Target, an IPExxxVDY family protein from Flavobacterium (possibly one domain of it): MMLHKLQFDDFDEPVFHAFAIHTTIEPYRLSFFLNEKLQIHLKPNDKGFEAVFKKEIRTFTGYSYHNEDTDEIFDLVKNSQTFIETLKPAANSLFNDSIEWRSAKMYLVPEFKKADYILRIENAAQAPEELAEKIKTIPTTTFVQLLNVDELKSKNNLIFY

Starting minibinder, 63 residues: DKVFDELEERATDEEIAEIYKLAWQVVDGLKEGKGLAEALSGPYTEEEKQMIEDVMMELLELL

Predicted structure:
Amino acid sequence: MMLHKLQFDDFDEPVFHAFAIHTTIEPYRLSFFLNEKLQIHLKPNDKGFEAVFKKEIRTFTGYSYHNEDTDEIFDLVKNSQTFIETLKPAANSLFNDSIEWRSAKMYLVPEFKKADYILRIENAAQAPEELAEKIKTIPTTTFVQLLNVDELKSKNNLIFY
Amino acid sequence: DKVFDELEERATDEEIAEIYKLAWQVVDGLKEGKGLAEALSGPYTEEEKQMIEDVMMELLELL
Repeated sequence: MMLHKLQFDDFDEPVFHAFAIHTTIEPYRLSFFLNEKLQIHLKPNDKGFEAVFKKEIRTFTGYSYHNEDTDEIFDLVKNSQTFIETLKPAANSLFNDSIEWRSAKMYLVPEFKKADYILRIENAAQAPEELAEKIKTIPTTTFVQLLNVDELKSKNNLIFY
Repeated sequence: DKVFDELEERATDEEIAEIYKLAWQVVDGLKEGKGLAEALSGPYTEEEKQMIEDVMMELLELL
């Protein structure tokens, strides 16, 4: 009975804004500039950000901040990460003399592959247009775009557990 | 921002990212009521401690 109630709660989607950010600066610099411009305290998220791809969980690295007074949640995550896996021997080892490696580049928002980062903001206190103008003041930022989250085919990748 | 320019002369981007993470951990320790010596305690070289302290000071000014 309690498990049944938890299943219903798990289907509710959080309300959030998402910005695509294109920049050449390093993640720690971007995190520091965002803290200055938005007056927030992004810091490395030790747990990472789990996204589900074809029933596999992939953990992306990034920065987060939760303002407990307002319940605003800020998540800064790289849009892409490369995962390195060994090929499973059962399918390929019968025909290969060596162990094969593969790399797979995965995107949180593949619709916007140019974006280096996604900034996800839950319960934002400021209008998205105001936030965008502040982000644009960061030196070396060349592109900031508010995403239409409801129209993203990949929006489930931005629901972090 | 000047702190990261100075660090880039001495360290790789990967090393600076680790120092930034460690500096946040020190800031968190201070917020929990630790003294600076306790919060900065760990298996760090003197050079690493200085880099962590430099970033920590920038974070504290931000806060």

The site was a helical stretch of the target (Y28, R29, S31, F32, F33, N35, E36), flanked by loop residues (E26, H41 to P44, D46) and Y63 on a strand. The binder faced it with helices 1, 2 and 4 and both chain ends. Nothing here was measured: every structure and outcome is a computed prediction.

Each candidate was made from the best design so far, called the reference. Residues are the binder's unless labelled as the target's.

## Candidate 1

The modeled complex suggested that E8K/I16Y/K21Y greatly loosened binding. E8 had hydrogen-bonded to target Y28 and paired with target R29, I16 had leaned on target Y28, and K21 had paired with target D46. The mutant could not be placed reliably. Lost salt bridges and added bulk are both plausible causes.

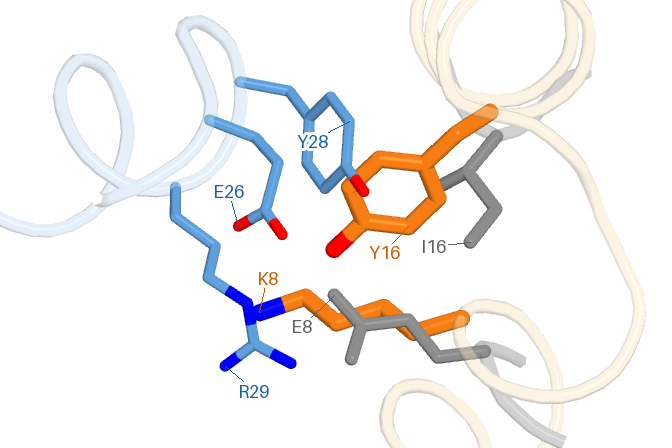
E8K and I16Y laid onto the earlier pose near target E26, Y28 and R29, with old side chains gray, new ones orange and target residues blue. Only one of the repeated predictions is pictured each time, with dashes for its possible hydrogen bonds; only those that persist from model to model count as bonds in the text.

## Candidate 2

Relative to the reference, D1E/L59R/L62K made the predicted interaction much weaker, with no dependable pose. D1E kept its charge, but L59 (against target F32) and L62 (against target N35 and E36) both became cations, probably a poor match for the surface around an aromatic ring.

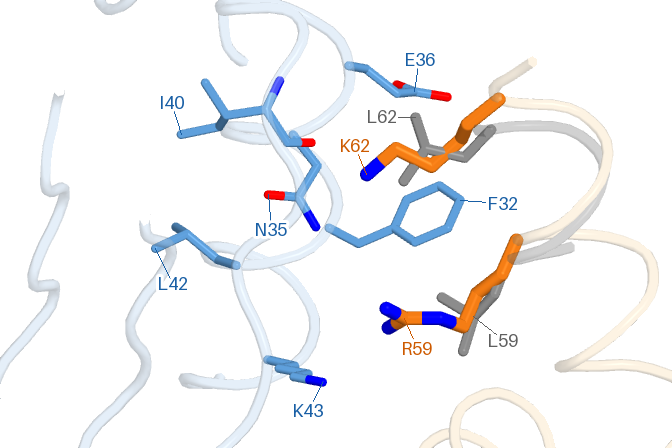
L62K and L59R laid onto the earlier pose near target F32, N35 and E36.

## Candidate 3

The model said I16V left the interface about as strong. The shorter valine still reached target Y28, and W24 gained a hydrogen bond to the backbone of target L42. The reference stayed unchanged.

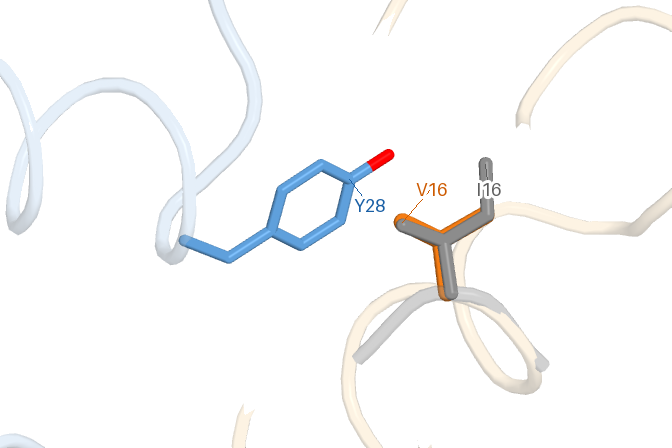
I16V beside target Y28.

## Candidate 4

F4M versus the reference was predicted to be far weaker. F4, on helix 1, had nestled among target Y28, R29 and F32. Methionine kept the first two but lost target F32, as did L59, while L62 lost target E36. The ring seemed to support helix 4's contacts as well as its own.

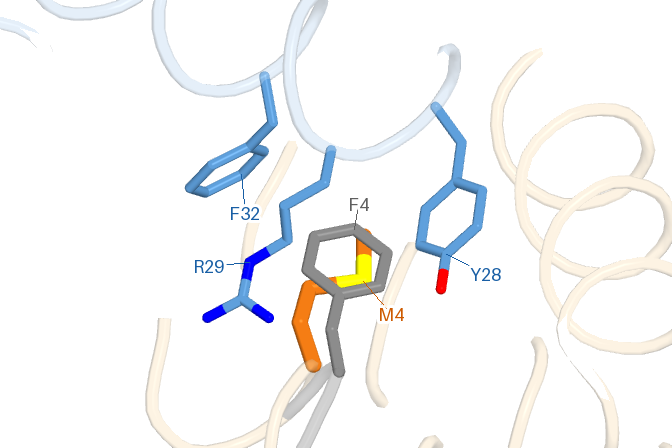
F4M with target Y28, R29 and F32.

## Candidate 5

With D5Y/I16Y/L62H, binding was expected to be much poorer. The mutations removed D5's salt bridge to target R29 and put rings in place of aliphatic side chains beside target Y28 and target N35/E36. No trustworthy complex emerged to show which mattered.

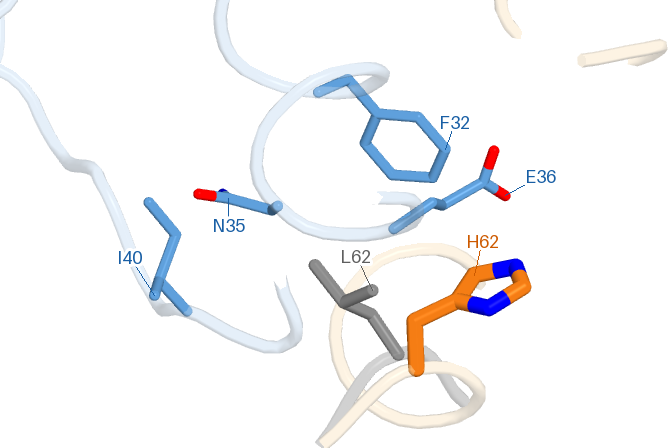
L62H laid onto the earlier pose near target F32, N35 and E36.

## Candidate 6

D1M/F4E/L62S yielded a far looser predicted binder, whose position was uncertain. D1 gave up the charge that had paired with target R29, L62 shrank to a polar stub, and an acid replaced F4 between target Y28 and F32, where burying a charge would likely be costly.

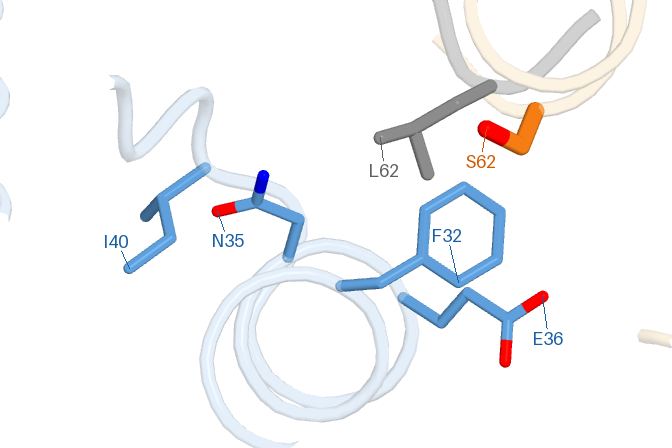
L62S laid onto the earlier pose near target F32, N35 and E36.

## Candidate 7

The modeled complex suggested that D1V tightened binding. The N-terminal aspartate had paired with target R29 and touched target F33. Valine lost the salt bridge but lay against both target F32 and F33, and L62 also reached target F32. Covering these rings was apparently worth more than the charge pair. This became the reference.

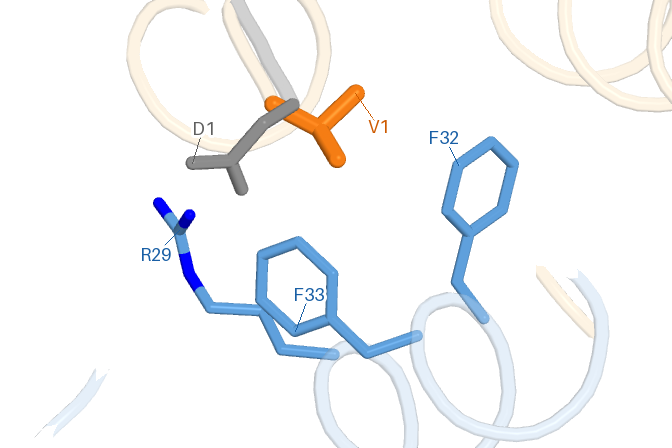
D1V with target R29, F32 and F33.

## Candidate 8

Relative to the reference, D13G/K21W/L63H made the computed interaction much weaker. G13 lost the hydrogen bond to target Y28, and W21 touched target P44 and D46 without lysine's salt bridge. H63 gained a hydrogen bond to target H41, evidently too little to compensate. Glycine may also have destabilized helix 2.

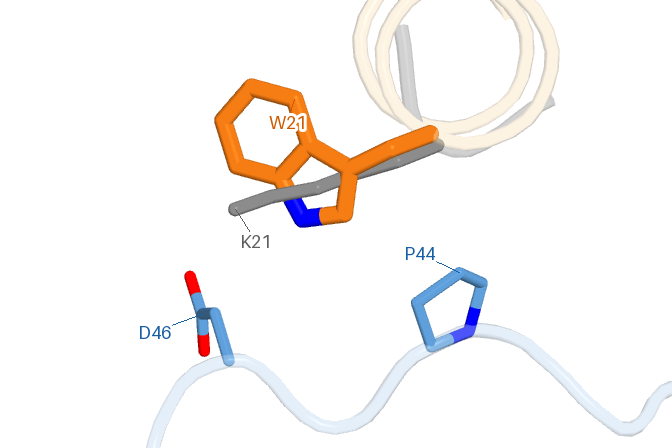
K21W with target P44 and D46.

## Candidate 9

The model said F4Y weakened the interface severely, leaving no credible pose. Only a hydroxyl had been added, so the niche among target Y28, R29 and F32 probably demanded a close, nonpolar fit that neither tyrosine nor methionine supplied.

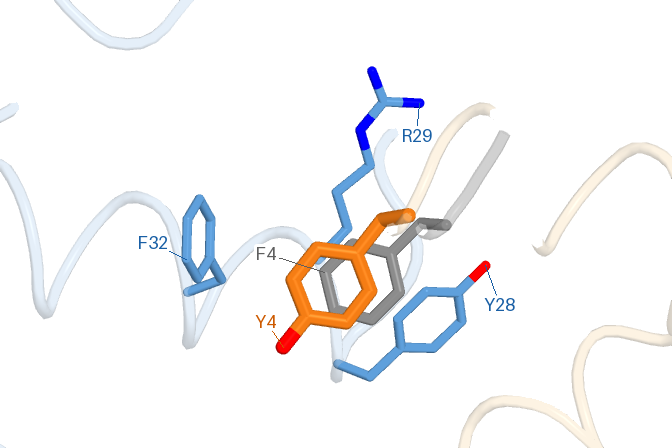
F4Y with target Y28, R29 and F32.

## Candidate 10

V1Q/I16V/Q25K versus the reference came out roughly equivalent in prediction. Q1 traded target F32 for a hydrogen bond to target R29, keeping target F33. V16 stayed on target Y28, joined by A17, while K25 only grazed target D46, as glutamine had. None was carried forward.

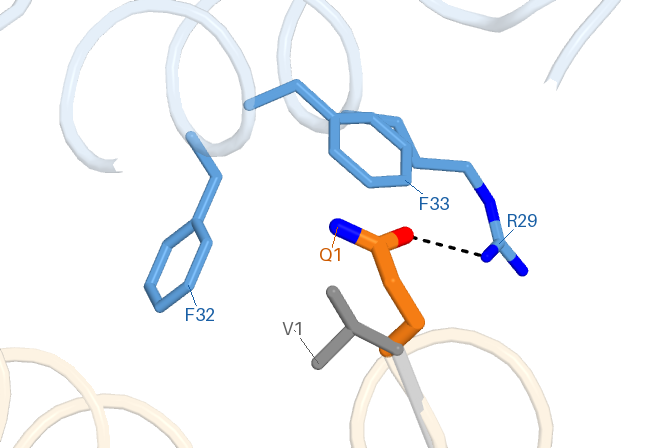
V1Q with target R29, F32 and F33.

## Candidate 11

With I16V/Q25K/M57R, binding was expected to be better. This time K25 formed a salt bridge from helix 2 to target D46. V16 and A17 both met target Y28, and D13 touched target E26. Position 57 had no lasting target contact before or after. The new charge pair may have helped, though it was not tested alone. All three mutations entered the reference.

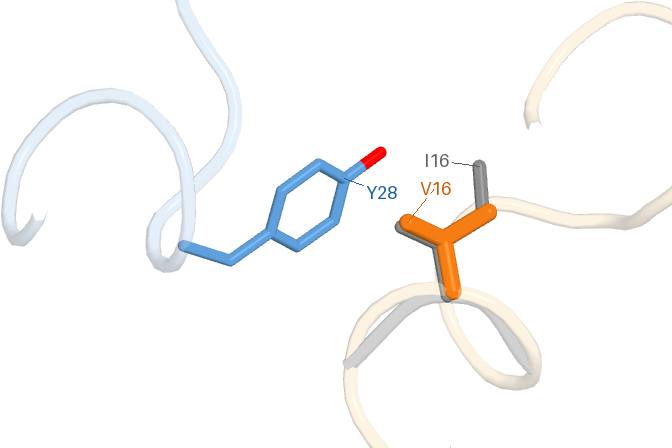
I16V beside target Y28.

## Candidate 12

V1M/D13H/E32A yielded a predicted binder on a par with the reference, which was kept. H13 replaced a like-charge encounter with target E26 by a hydrogen bond, and retained the one to target Y28. However, M1 lost target F33 and Y20 lost target P44, so gains and losses may have cancelled. Position 32 stayed outside the interface.

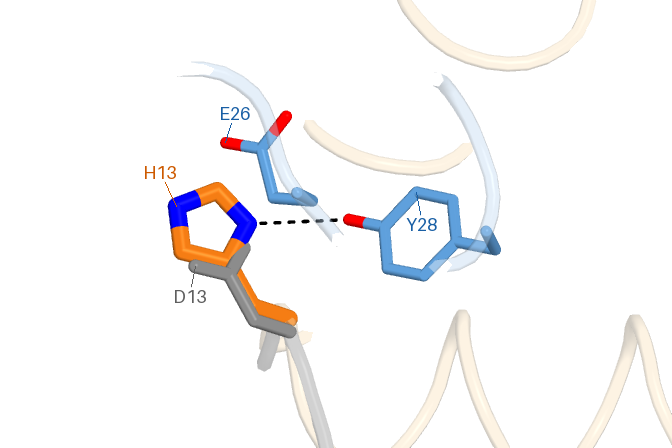
D13H with target E26 and Y28.

## Candidate 13

The modeled complex suggested that A17T/D28N/L62F loosened binding substantially. T17 only brushed target Y28, neutral N28 lost the salt bridge to target K43, and F62 kept target E36 but lost target F32 and N35. A larger hydrophobic side chain thus gave no extra coverage, though all three mutations could have contributed.

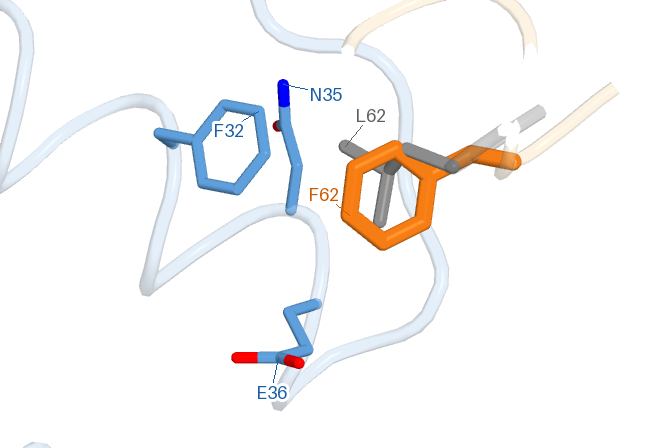
L62F with target F32, N35 and E36.

## Candidate 14

Relative to the reference, E32A made the predicted interaction neither stronger nor weaker. Neither side chain at this helix 2 position consistently touched the target, and the mutation was not kept.

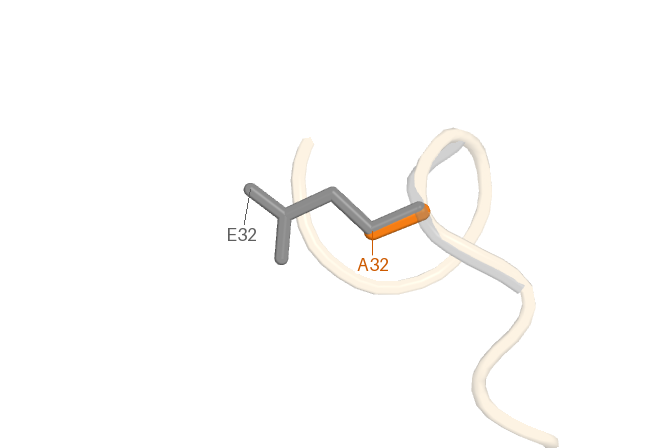
E32A, with no target residue close enough to draw.

## Candidate 15

The model said V1Q/E8S/L62I weakened the interface. Q1 again swapped target F32 for target R29, and I62 held target F32 but lost target N35 and E36. S8 seemed too short to replace glutamate's hydrogen bond to target Y28, and had no charge to pair with target R29.

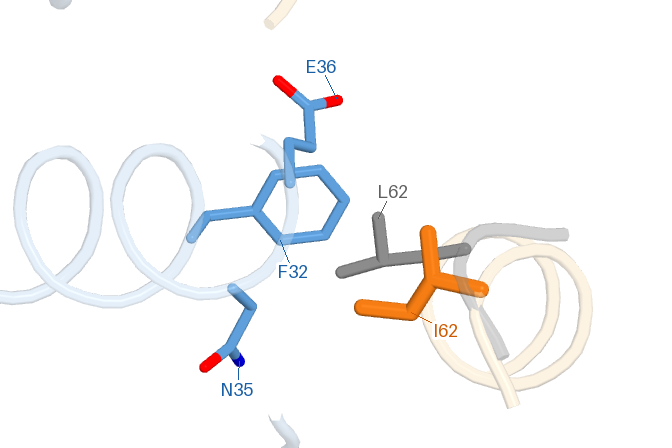
L62I with target F32, N35 and E36.

## Candidate 16

F4R/K25Q/L62K versus the reference was computed to be far weaker. The binder adopted another pose, in which none of the three positions held on to the target. Both F4 and L62 had covered target F32, so charging them plausibly undid that cluster, while the salt bridge to target D46 also disappeared.

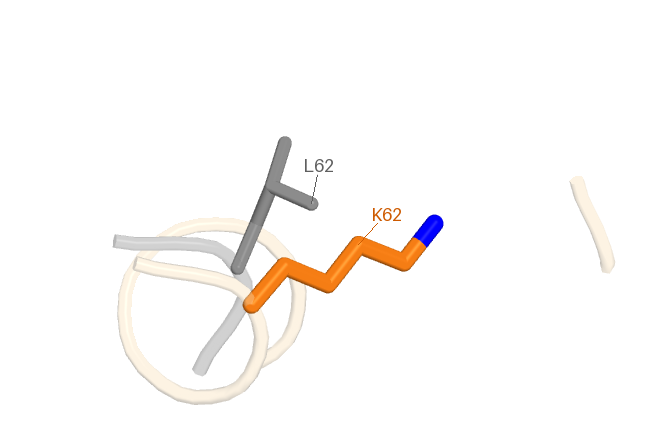
L62K, with the old binder laid onto the new pose and no target residue close enough to draw.

## Candidate 17

With F4M/E8M/E58K, binding was likely to be much poorer, and the model found no convincing placement. F4M had already been damaging alone. E8M also removed the polar partner of target Y28 and R29, and E58K reversed a charge at the edge of target F32.

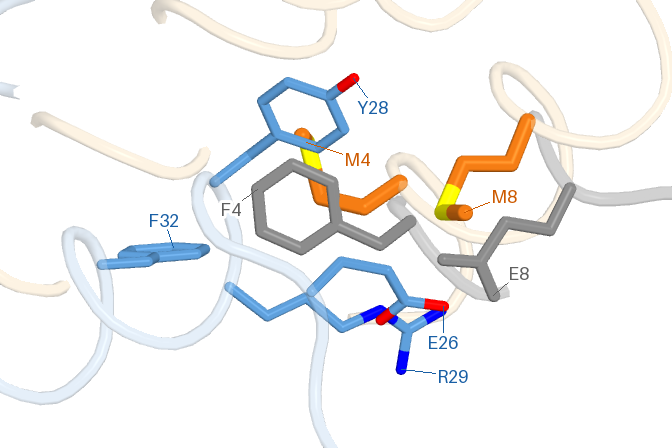
F4M and E8M with target E26, Y28, R29 and F32.

## Candidate 18

F4E/A17L/Y20W yielded a much looser predicted binder with no settled pose. Besides losing the F4 ring, it enlarged A17 beside target Y28, and Y20 among target Y28, P44 and Y63. Crowding was possible, but the change at F4 might have sufficed.

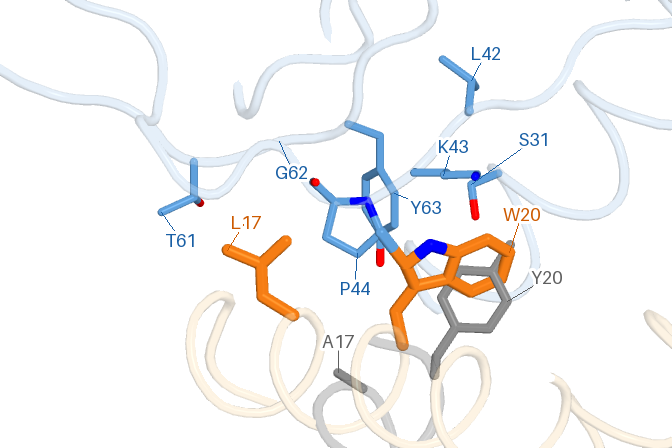
Y20W and A17L near target S31, P44 and Y63.

## Candidate 19

The modeled complex suggested that E6R/D13P/E61K tightened binding. P13 gave up the hydrogen bond to target Y28 but rested against target E26 without an opposing negative charge, in an early helix position where proline often fits. E8 settled against target Y28, and W24 hydrogen-bonded to the backbone of target L42. Positions 6 and 61 stayed off the target. Relieved repulsion may have helped, though it cannot be separated from the two charge reversals. All three were kept.

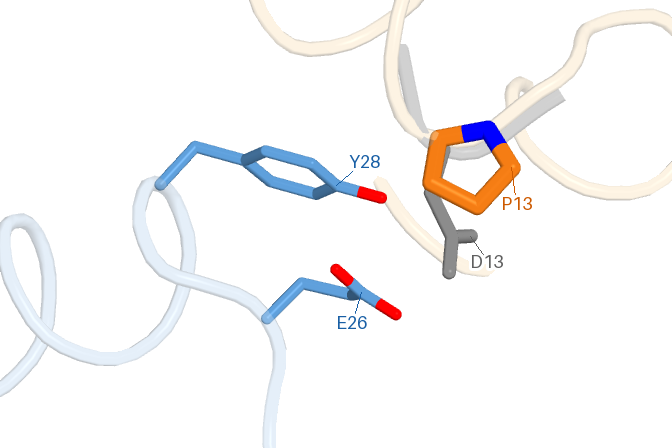
D13P with target E26 and Y28.

## The resulting design

Candidate 19 was the best overall, carrying D1V/E6R/D13P/I16V/Q25K/M57R/E61K. It had a confidently modeled interface and was predicted to bind far better than the start.

Final sequence: VKVFDRLEERATPEEVAEIYKLAWKVVDGLKEGKGLAEALSGPYTEEEKQMIEDVMRELLKLL

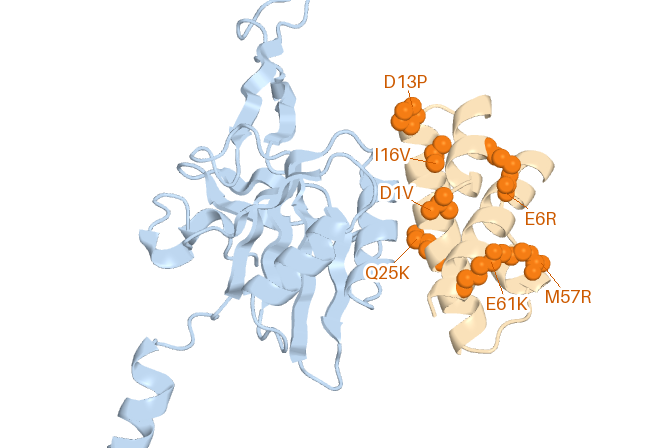
The final complex, with the target pale blue, the binder pale orange and side chains that differ from the start as orange spheres.

The predictions favored a nonpolar cover over target F32 and F33, built from F4, V1, L59 and L62. The clearest evidence came from single mutations: valine beat aspartate at position 1, and neither methionine nor tyrosine could replace F4. Every candidate that altered L62 also did worse, although always with other mutations present.

Along helix 2, the favored design set compact V16 and A17 against target Y28, and uncharged P13 beside target E26. Y20 hydrogen-bonded to target S31, and W24 spanned target H41 to P44, though W24 was never varied. Complementary charges bordered this core: D5 and E8 for target R29, K25 for target D46, and D28 for target K43.

On this evidence, the thing most worth avoiding is replacing F4. More tentatively, since these changes came in combinations, the predictions also disfavored charged or polar residues at 59 and 62, bulk at 16 and 17, and removing those bordering salt bridges.